Side-chain requirements of a minibinder against a Fluviicola monooxygenase domain

A surface that sets aromatic and aliphatic side chains among carboxylates poses a chemical problem: a binder must cover the nonpolar groups without leaving the charged ones stripped of water and unpaired. The site examined here, on an antibiotic biosynthesis monooxygenase domain-containing protein from Fluviicola, was of this kind and lay mostly across helices and loops.

The target sequence was: MFTVSYRFKIHSKQNELFEESWKEVTQLIYEYCGSLGSRLYKSDGNSYFGIAQWPDKQTWEESNLEDFDTNDWRSKMRACCESMEKLDELELIHDLWAEKAF

The starting design, a helical minibinder of 91 residues, was: HEVSEEAEEEFEEAMEEYKEAIEEFEEVVEEAKEVGLPDIDMLEHALRQARKLYKKNRKLGIPKKKKPVEKAAKALKRLARLVREAIAEAQ

Structure prediction before any mutation:
């Protein structure tokens, strides 16, 4: 299991469009590219933290939306960002969310 | 623009391949449960998503494009292969 984490800093007043476009991009990678799920968190300073899970790094590296992102959701998402930074490439060691652990 | 008969045939072939990939993945998920692999919930979510996408591409009015379906099938087949490798290591 391969996980990638990202930080997004968003232009003033672009939060709703960013959240919508991130969701739409995420749904496309989930539907077509083999992503195994994602979470997006909002933090202070108009900043977001996101994680996406993949079967392996190769699946993540080969993902692209060229042929089926007909609404240009990826471009819309990027336009909302002052910055979009890949933070870490991670391996899932334990999955102990409260629903599963208790 | 109208879709040619050849493009429709290629789409139907891709959809059949995707259906077969889903059926194979169903078997792989059941086997993963039997050997007690971790992350079964994530595999079950992937299976449900694949079934939803298959139905979505069968709806009238949805563009019949071969490439997105081929990409989805390829990704699911790769996941199935990775899970089979994990099953073999657990045995």
């Amino acid at each position: 299991m391969f996980t990638v984490s990202y930080r997004f800093k968003i232009h003033s007043k672009q939060n709703e469009l960013f959240e919508e476009s991130w969701k739409e991009v995420t749904q496309l990678i989930y539907e077509y590219c083999g992503s195994l799920g994602s979470r997006l968190y909002k933090s202070d300073g108009n900043s977001y933290f996101g994680i996406a899970q993949w079967p392996d790094k190769q699946t993540w590296e080969e993902s692209n939306l060229e042929d089926f992102d007909t609404n240009d959701w990826r471009s819309k998402m990027r336009a909302c960002c002052e910055s979009m930074e890949k933070l870490d490439e991670l391996e899932l060691i334990h999955d102990l969310w409260a629903e599963k652990a208790f | 623009h109208e879709v040619s008969e050849e493009a429709e045939e290629e789409f139907e072939e891709a959809m059949e391949e995707y259906k077969e990939a889903i059926e194979e993945f169903e078997e792989v998920v059941e086997e993963a449960k039997e050997v007690g692999l971790p992350d079964i919930d994530m595999l079950e979510h992937a299976l449900r998503q694949a079934r939803k996408l298959y139905k979505k591409n069968r709806k009238l009015g949805i563009p019949k494009k071969k490439k997105p379906v081929e990409k989805a099938a390829k990704a699911l087949k790769r996941l199935a292969r990775l899970v089979r490798e994990a099953i073999a290591e657990a045995q």

All structures and outcomes described here were predicted computationally, and none was measured in an experiment. The binder faced the target with its second and third helices. Each variant was made from the best design up to that point, called the working design, and compared with it.

The first variant combined aspartate 39 to arginine, alanine 46 to glutamine, leucine 53 to valine and proline 68 to leucine, and it came out ahead in the prediction. Loop position 39 stayed against target Met1 but no longer placed a negative charge near target Asp95. On the second helix, Gln46 rested on target Leu36, which alanine had only grazed, and Val53 retained contact with target Glu31 and Tyr32. On the third, Leu68 met target Tyr32 and Phe68 as proline had. Binder Asn57 also gained a hydrogen bond to target Tyr32. Reduced repulsion and fuller packing were plausible causes, although no mutation was isolated. All four were carried forward.

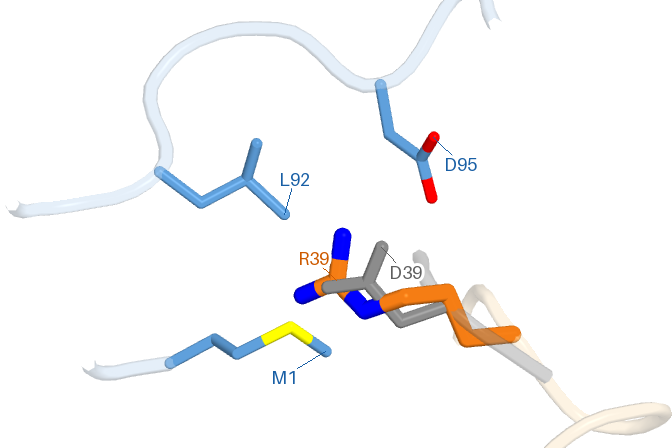
Aspartate 39 to arginine near target Met1, Leu92 and Asp95, with the old side chain gray, the new one orange and target residues blue. These views use one predicted model apiece and draw its polar contacts as dashes; the description keeps to bonds found in a majority of the models.

Mutating arginine 78 to histidine, on the third helix, left the prediction about the same. Arginine had formed a salt bridge with target Asp56 and a hydrogen bond to target Gln58. Histidine lay against Asp56 and hydrogen-bonded to it, while binder Lys71 gained contact with target Ser63. A hydrogen bond could apparently stand in for the ion pair, but Arg78 was retained.

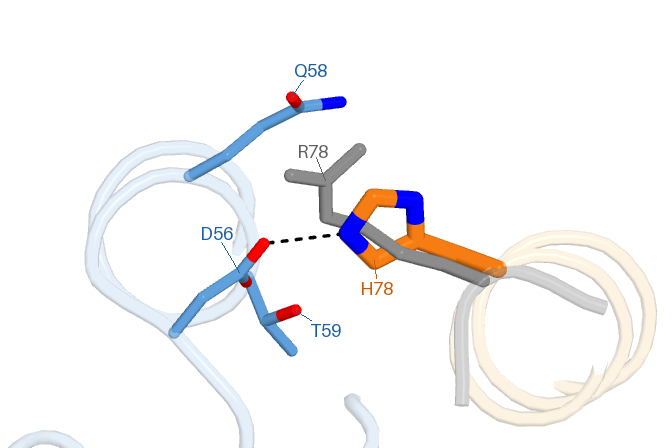
Arginine 78 to histidine, with target Asp56, Gln58 and Thr59.

With glutamine 49 to arginine, on the second helix, the design was predicted to bind more tightly. Both side chains lay against target Tyr30, and binder His45 lost its contact with that residue. A guanidinium group can interact favorably with an aromatic ring, though the contacts themselves did not explain the gain. This variant became the working design.

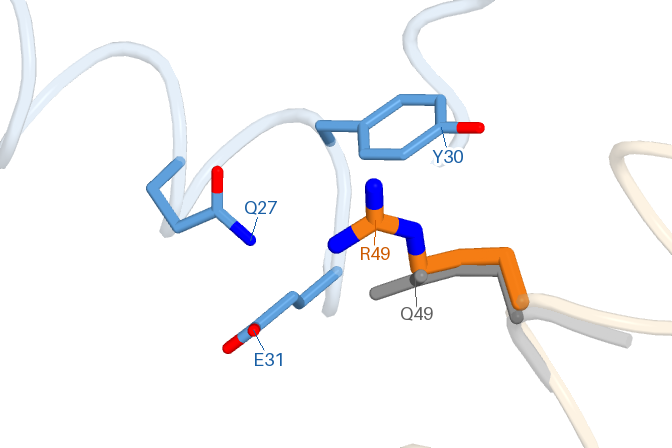
Glutamine 49 to arginine, with target Gln27, Tyr30 and Glu31.

The mutation of glutamine 46 to arginine underperformed in silico and was dropped. The side chain left target Leu36 for target Tyr30, hydrogen-bonding to the backbone there and at Ser35. Binder Met42 and His45 gained contacts with target Met1 and Tyr30, respectively, but binder Lys56 lost its salt bridge to target Glu31. The losses may have outweighed the new interactions.

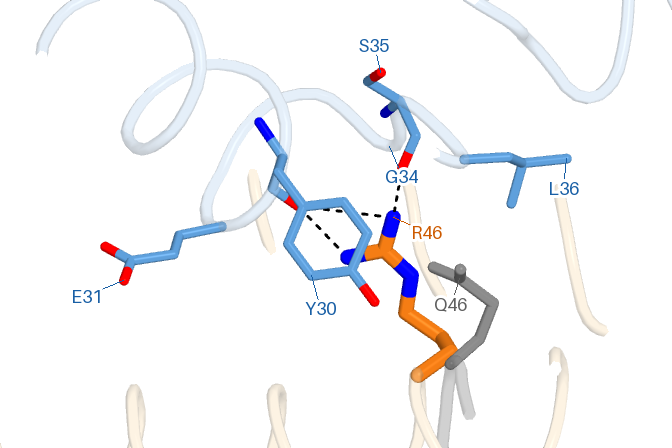
Glutamine 46 to arginine, with target Tyr30, Ser35 and Leu36.

Together, arginine 39 to tyrosine, asparagine 57 to phenylalanine and leucine 79 to valine came out far behind in the prediction. No reliable binding geometry emerged, so only the former contacts could be interpreted. Arg39 had touched target Met1, and Leu79 target Pro55, which the shorter valine might not reach. Phenylalanine could not replace the hydrogen bond from Asn57 to target Tyr32. None of these mutations was kept.

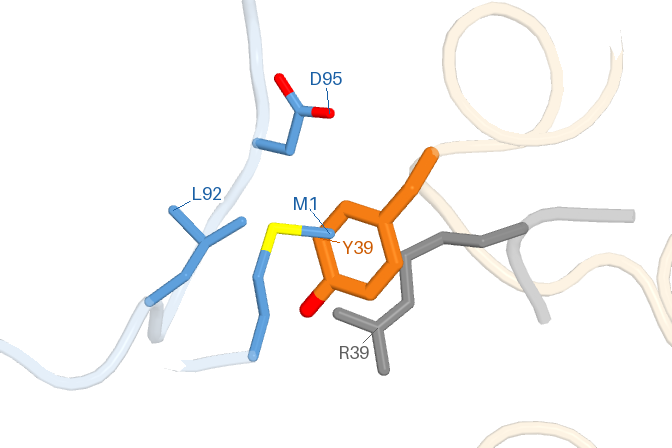
Arginine 39 to tyrosine, with target Met1, Leu92 and Asp95.

A variant carrying arginine 49 to histidine, lysine 71 to asparagine and arginine 78 to methionine was predicted to bind much more weakly and was set aside. His49 touched target Tyr30 and Glu31 and bonded to the Tyr30 backbone. Lys71 had lain along target Cys33, Ser63 and Phe68 and bonded to the Glu62 backbone, whereas Asn71 reached only the backbone of target Tyr32. Met78 touched target Gln58 and Thr59 but could not pair with Asp56. Although binder Arg39 gained a salt bridge to target Asp95, removing so much positive charge opposite an acidic surface was probably costly.

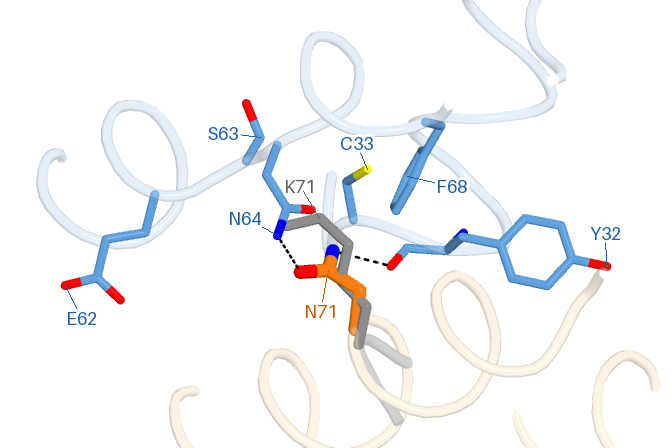
Lysine 71 to asparagine, with target Tyr32, Cys33, Glu62, Ser63 and Phe68.

Changing valine 69 to isoleucine made no appreciable difference in silico, and valine stayed. Either residue at this third-helix position only brushed target Tyr32, so the added carbon seemingly had little to cover.

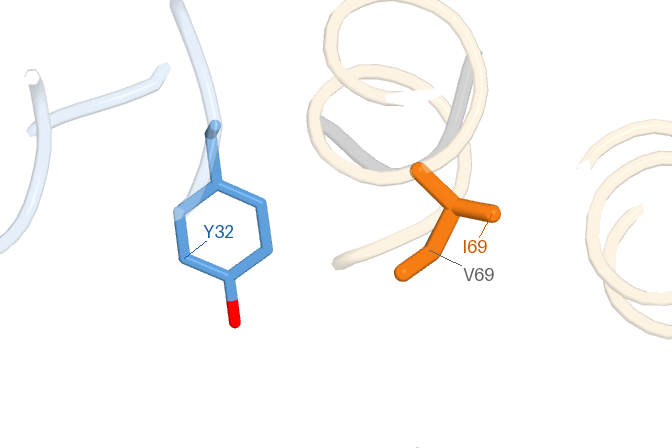
Valine 69 to isoleucine, with target Tyr32.

The variant with lysine 71 to glutamine came out level in the prediction and was not adopted. Glutamine kept contact with target Cys33, gave up Ser63 and Phe68, and hydrogen-bonded to the target backbone at Asn64 instead of Glu62. This suggested that a long polar side chain could serve here without a charge.

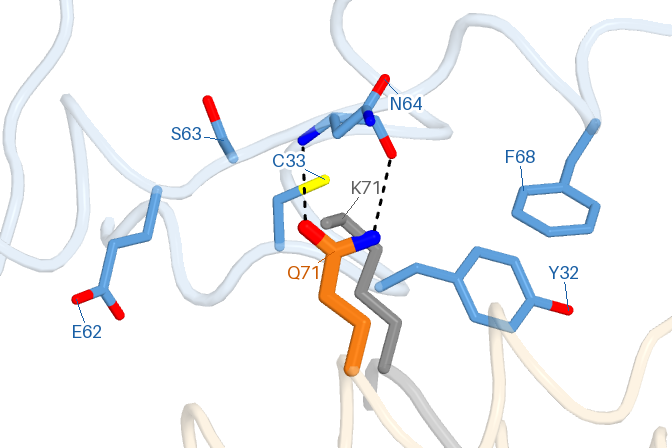
Lysine 71 to glutamine, with target Cys33, Glu62, Ser63, Asn64 and Phe68.

Arginine 78 to glutamate was expected to hurt binding severely and was discarded. The binder could no longer be placed with confidence. A carboxylate now replaced the partner of target Asp56, and since histidine had been tolerated, repulsion was a likelier explanation than loss of the positive charge alone.

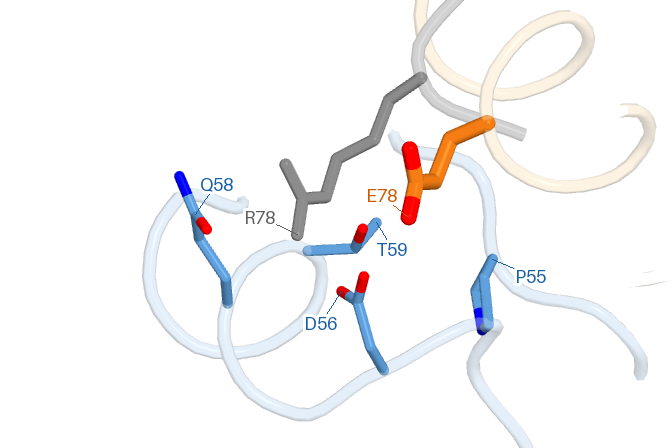
Arginine 78 to glutamate, with target Pro55, Asp56, Gln58 and Thr59.

On the first helix, glutamate 8 to isoleucine had essentially no predicted effect. Neither residue made lasting contact with the target. A salt bridge appeared between binder Arg39 and target Asp95 without evident benefit, and the working design was unchanged.

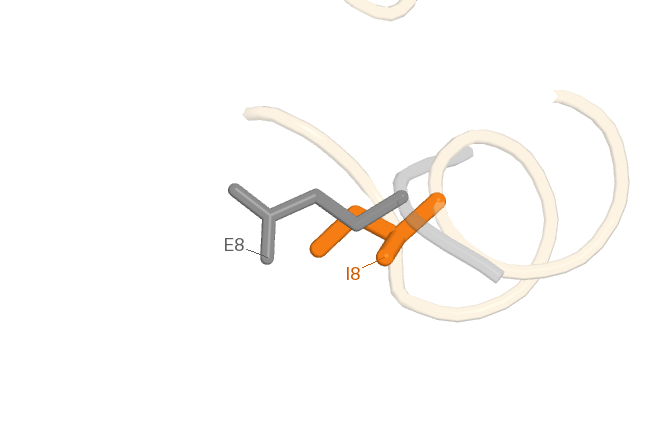
Glutamate 8 to isoleucine, with no target residue close enough to be drawn.

The combination of methionine 42 to glutamine, arginine 49 to phenylalanine and leucine 82 to glutamate underperformed heavily in silico and was not retained. Its position on the target was uncertain. Met42 had covered target Leu36, Arg49 target Tyr30, and Leu82 target Pro55 and Asp56. Lost nonpolar packing, a lost cation and a new carboxylate near Asp56 could each have contributed.

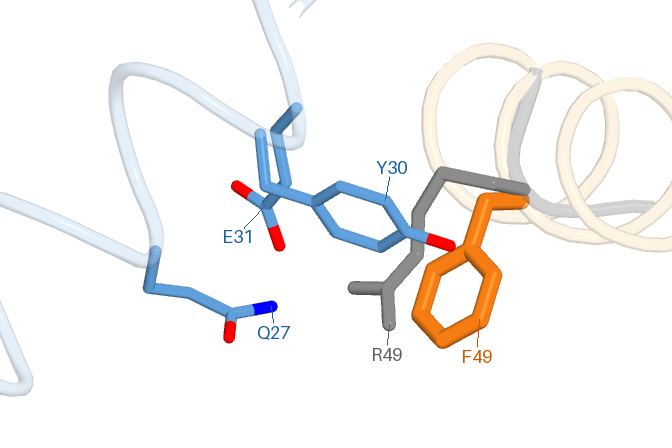
Arginine 49 to phenylalanine, laid onto the earlier design's pose, with target Gln27, Tyr30 and Glu31.

Methionine 42 to arginine, lysine 56 to leucine and leucine 68 to phenylalanine jointly gave far weaker predicted binding, so the working design stood. No dependable complex was obtained. Leucine could not maintain the salt bridge to target Glu31, and arginine put a charge where methionine had met target Leu36. The new ring might also have crowded target Tyr32 and Phe68, but these effects could not be separated.

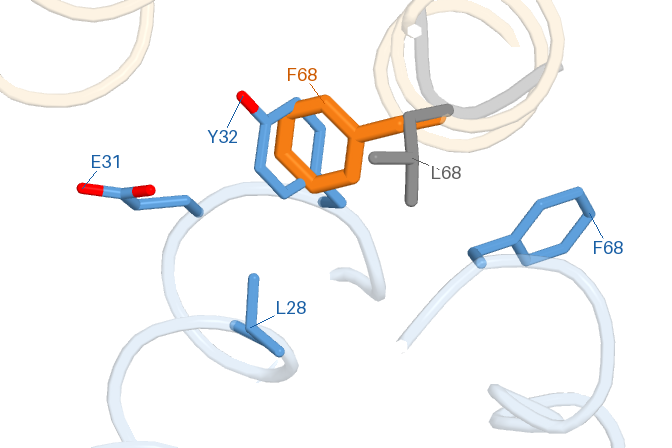
Binder leucine 68 to phenylalanine, laid onto the earlier design's pose, with target Leu28, Glu31, Tyr32 and Phe68.

A variant combining lysine 56 to arginine, asparagine 57 to aspartate and leucine 79 to tyrosine outperformed the working design in silico. Arg56 preserved the salt bridge to target Glu31 and added a hydrogen bond to target Tyr32. Asp57 bonded to that tyrosine as asparagine had, and binder Lys65 now did so too. On the third helix, Tyr79 kept contact with target Pro55 and extended to Leu36, while binder Met42 shifted from target Leu36 to Met1. Either the richer polar network or the broader aromatic packing might have explained the gain, and all three mutations were carried forward.

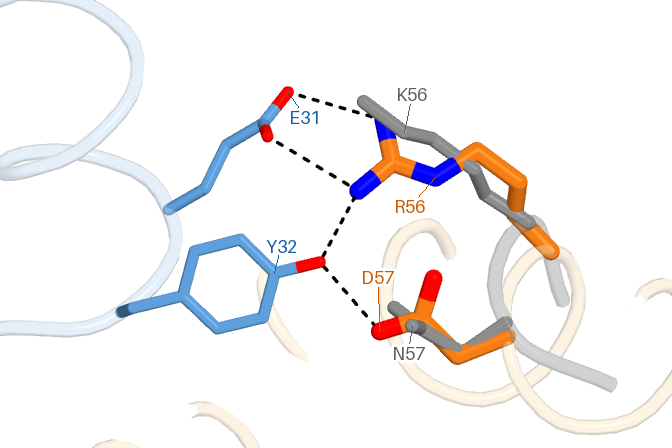
Lysine 56 to arginine and asparagine 57 to aspartate, with target Glu31 and Tyr32.

Leucine 68 to isoleucine, alanine 72 to leucine, lysine 74 to methionine and arginine 78 to isoleucine, all on the third helix, fell far behind in the prediction and were dropped. The bound arrangement was unresolved. Salt bridges from Lys74 to target Glu62 and from Arg78 to target Asp56 were no longer possible. Leu68 and Ala72 had both rested on target Tyr32, the alanine close enough for a hydrogen bond between backbones, so altered shape or bulk may also have interfered.

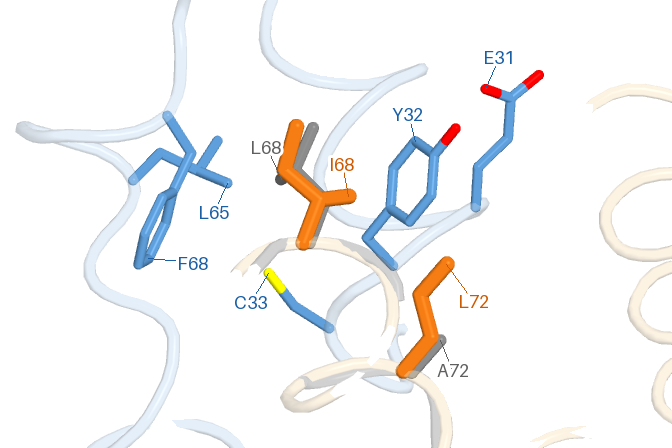
Leucine 68 to isoleucine and alanine 72 to leucine, laid onto the earlier design's pose, with target Tyr32, Cys33, Leu65 and Phe68.

Predicted binding was about the same after mutation of lysine 67 to tyrosine. Both residues leaned on target Phe68 from the third helix, where the ring apparently offered no more than the methylene groups of lysine. Lys67 therefore remained.

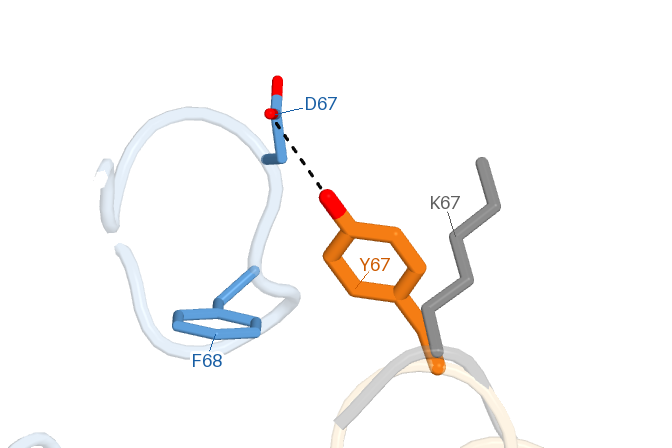
Lysine 67 to tyrosine, with target Asp67 and Phe68.

Arginine 56 to proline was expected to hurt greatly and was rejected. The prediction did not settle on a binding mode. Proline could reproduce neither the salt bridge to target Glu31 nor the hydrogen bond to target Tyr32, and, lacking an amide hydrogen, it probably disturbed the second helix as well.

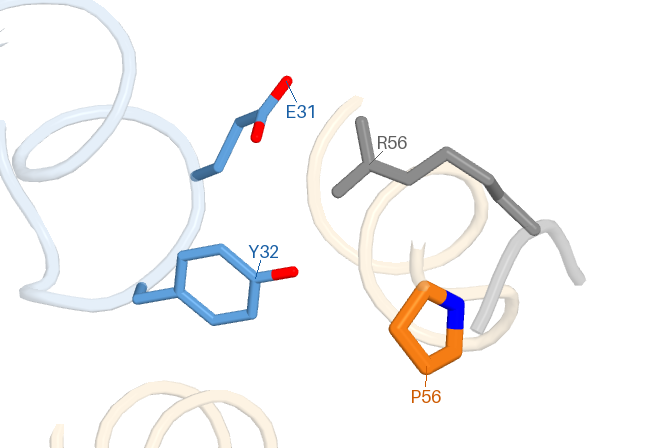
Arginine 56 to proline, laid onto the earlier design's pose, with target Glu31 and Tyr32.

With methionine 42 to tyrosine, alanine 72 to isoleucine, arginine 78 to tyrosine and leucine 82 to lysine, the design underperformed by a wide margin in silico and was not kept. Its new contacts could not be established. The original residues had met target Met1, Tyr32, Asp56 and Pro55, respectively. Crowding at position 72 and disruption around target Pro55 and Asp56 were possible causes.

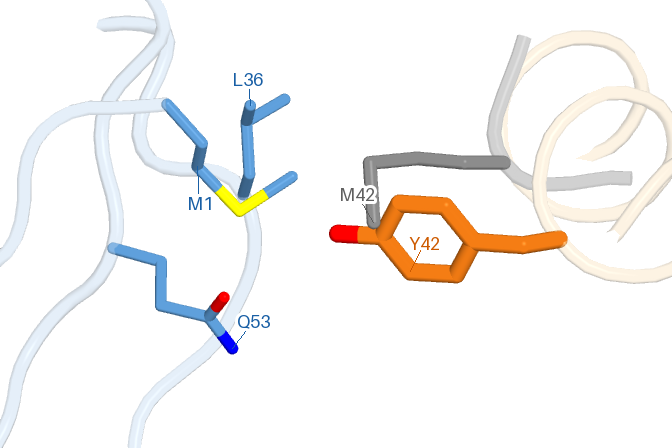
Methionine 42 to tyrosine, with target Met1, Leu36 and Gln53.

Much weaker binding was predicted for neither a single mutation nor a pair in isolation within the next group, which was tested only as a whole.

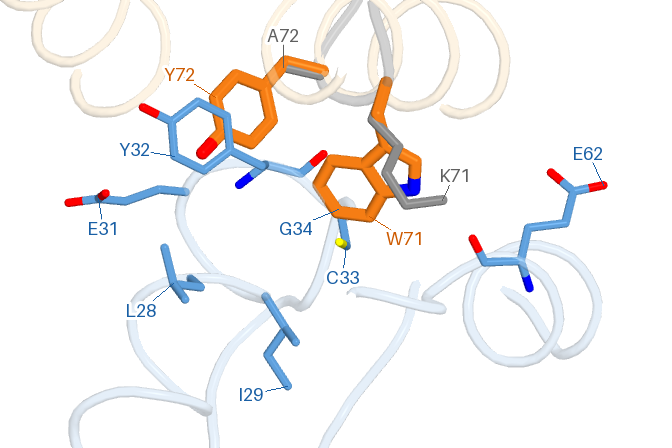
Lysine 71 to tryptophan and alanine 72 to tyrosine, laid onto the earlier design's pose, with target Tyr32, Cys33 and Glu62.

That group comprised methionine 42 to glutamine, lysine 65 to phenylalanine, lysine 71 to tryptophan and alanine 72 to tyrosine, and it came out far behind in the prediction and was discarded. No trustworthy placement was found. Met42 had touched target Met1, Lys65 had bonded to target Tyr32, and Lys71 to the target backbone at Glu62 and Asn64. Large rings in place of these lysines and the closely fitted alanine probably cost both hydrogen bonds and space.

Glutamine 46 to histidine, arginine 49 to phenylalanine, arginine 56 to valine and arginine 78 to glutamine gave a variant predicted to bind far more weakly, leaving the working design in place. Its interface could not be modelled reliably. Gln46 had covered target Leu36, while the arginines had engaged target Tyr30, Glu31, Tyr32, Asp56 and Gln58. Their combined loss was a reasonable explanation, though no single mutation could be blamed.

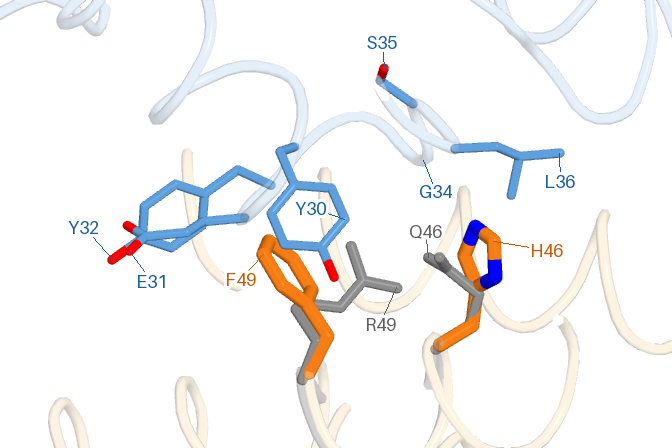
Arginine 49 to phenylalanine and glutamine 46 to histidine, laid onto the earlier design's pose, with target Tyr30, Glu31 and Leu36.

The best design overall carried Arg39, Gln46, Arg49, Val53, Arg56, Asp57, Leu68 and Tyr79. It came out far ahead of the starting design in the prediction, with a confidently modelled interface.

Its sequence was: HEVSEEAEEEFEEAMEEYKEAIEEFEEVVEEAKEVGLPRIDMLEHQLRRARKVYKRDRKLGIPKKKKLVEKAAKALKRYARLVREAIAEAQ

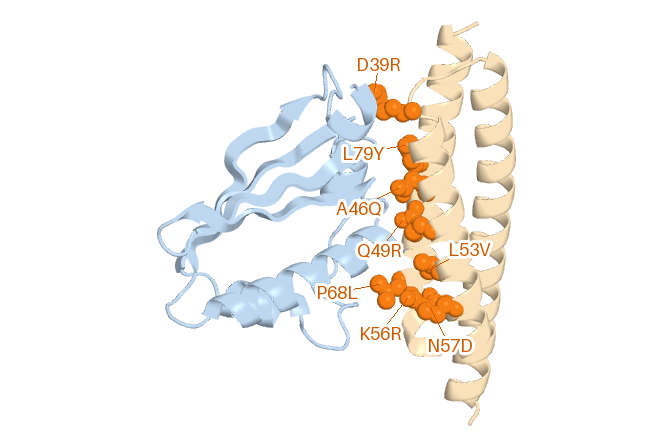
The final complex, with the target pale blue, the binder pale orange and side chains that differ from the start as orange spheres.

The predictions favored a binder that surrounded target Tyr32 with nonpolar contacts from Val53, Leu68 and a small Ala72, and with hydrogen bonds from Arg56, Asp57 and Lys65. They favored cations at binder positions 56, 74 and 78, opposite target Glu31, Glu62 and Asp56, and coverage of target Leu36 and Pro55 by Gln46, Tyr79 and Leu82. Arginine at position 49, against target Tyr30, was the only gain isolated to a single mutation. Histidine at 78 and glutamine at 71 were tolerated, apparently because each still made a hydrogen bond. The clearest substitutions to avoid were glutamate at 78, proline at 56 and, less severely, arginine at 46. Bulk at position 72 and the removal of several interface cations at once were also disfavored, although that evidence came only from combined mutations.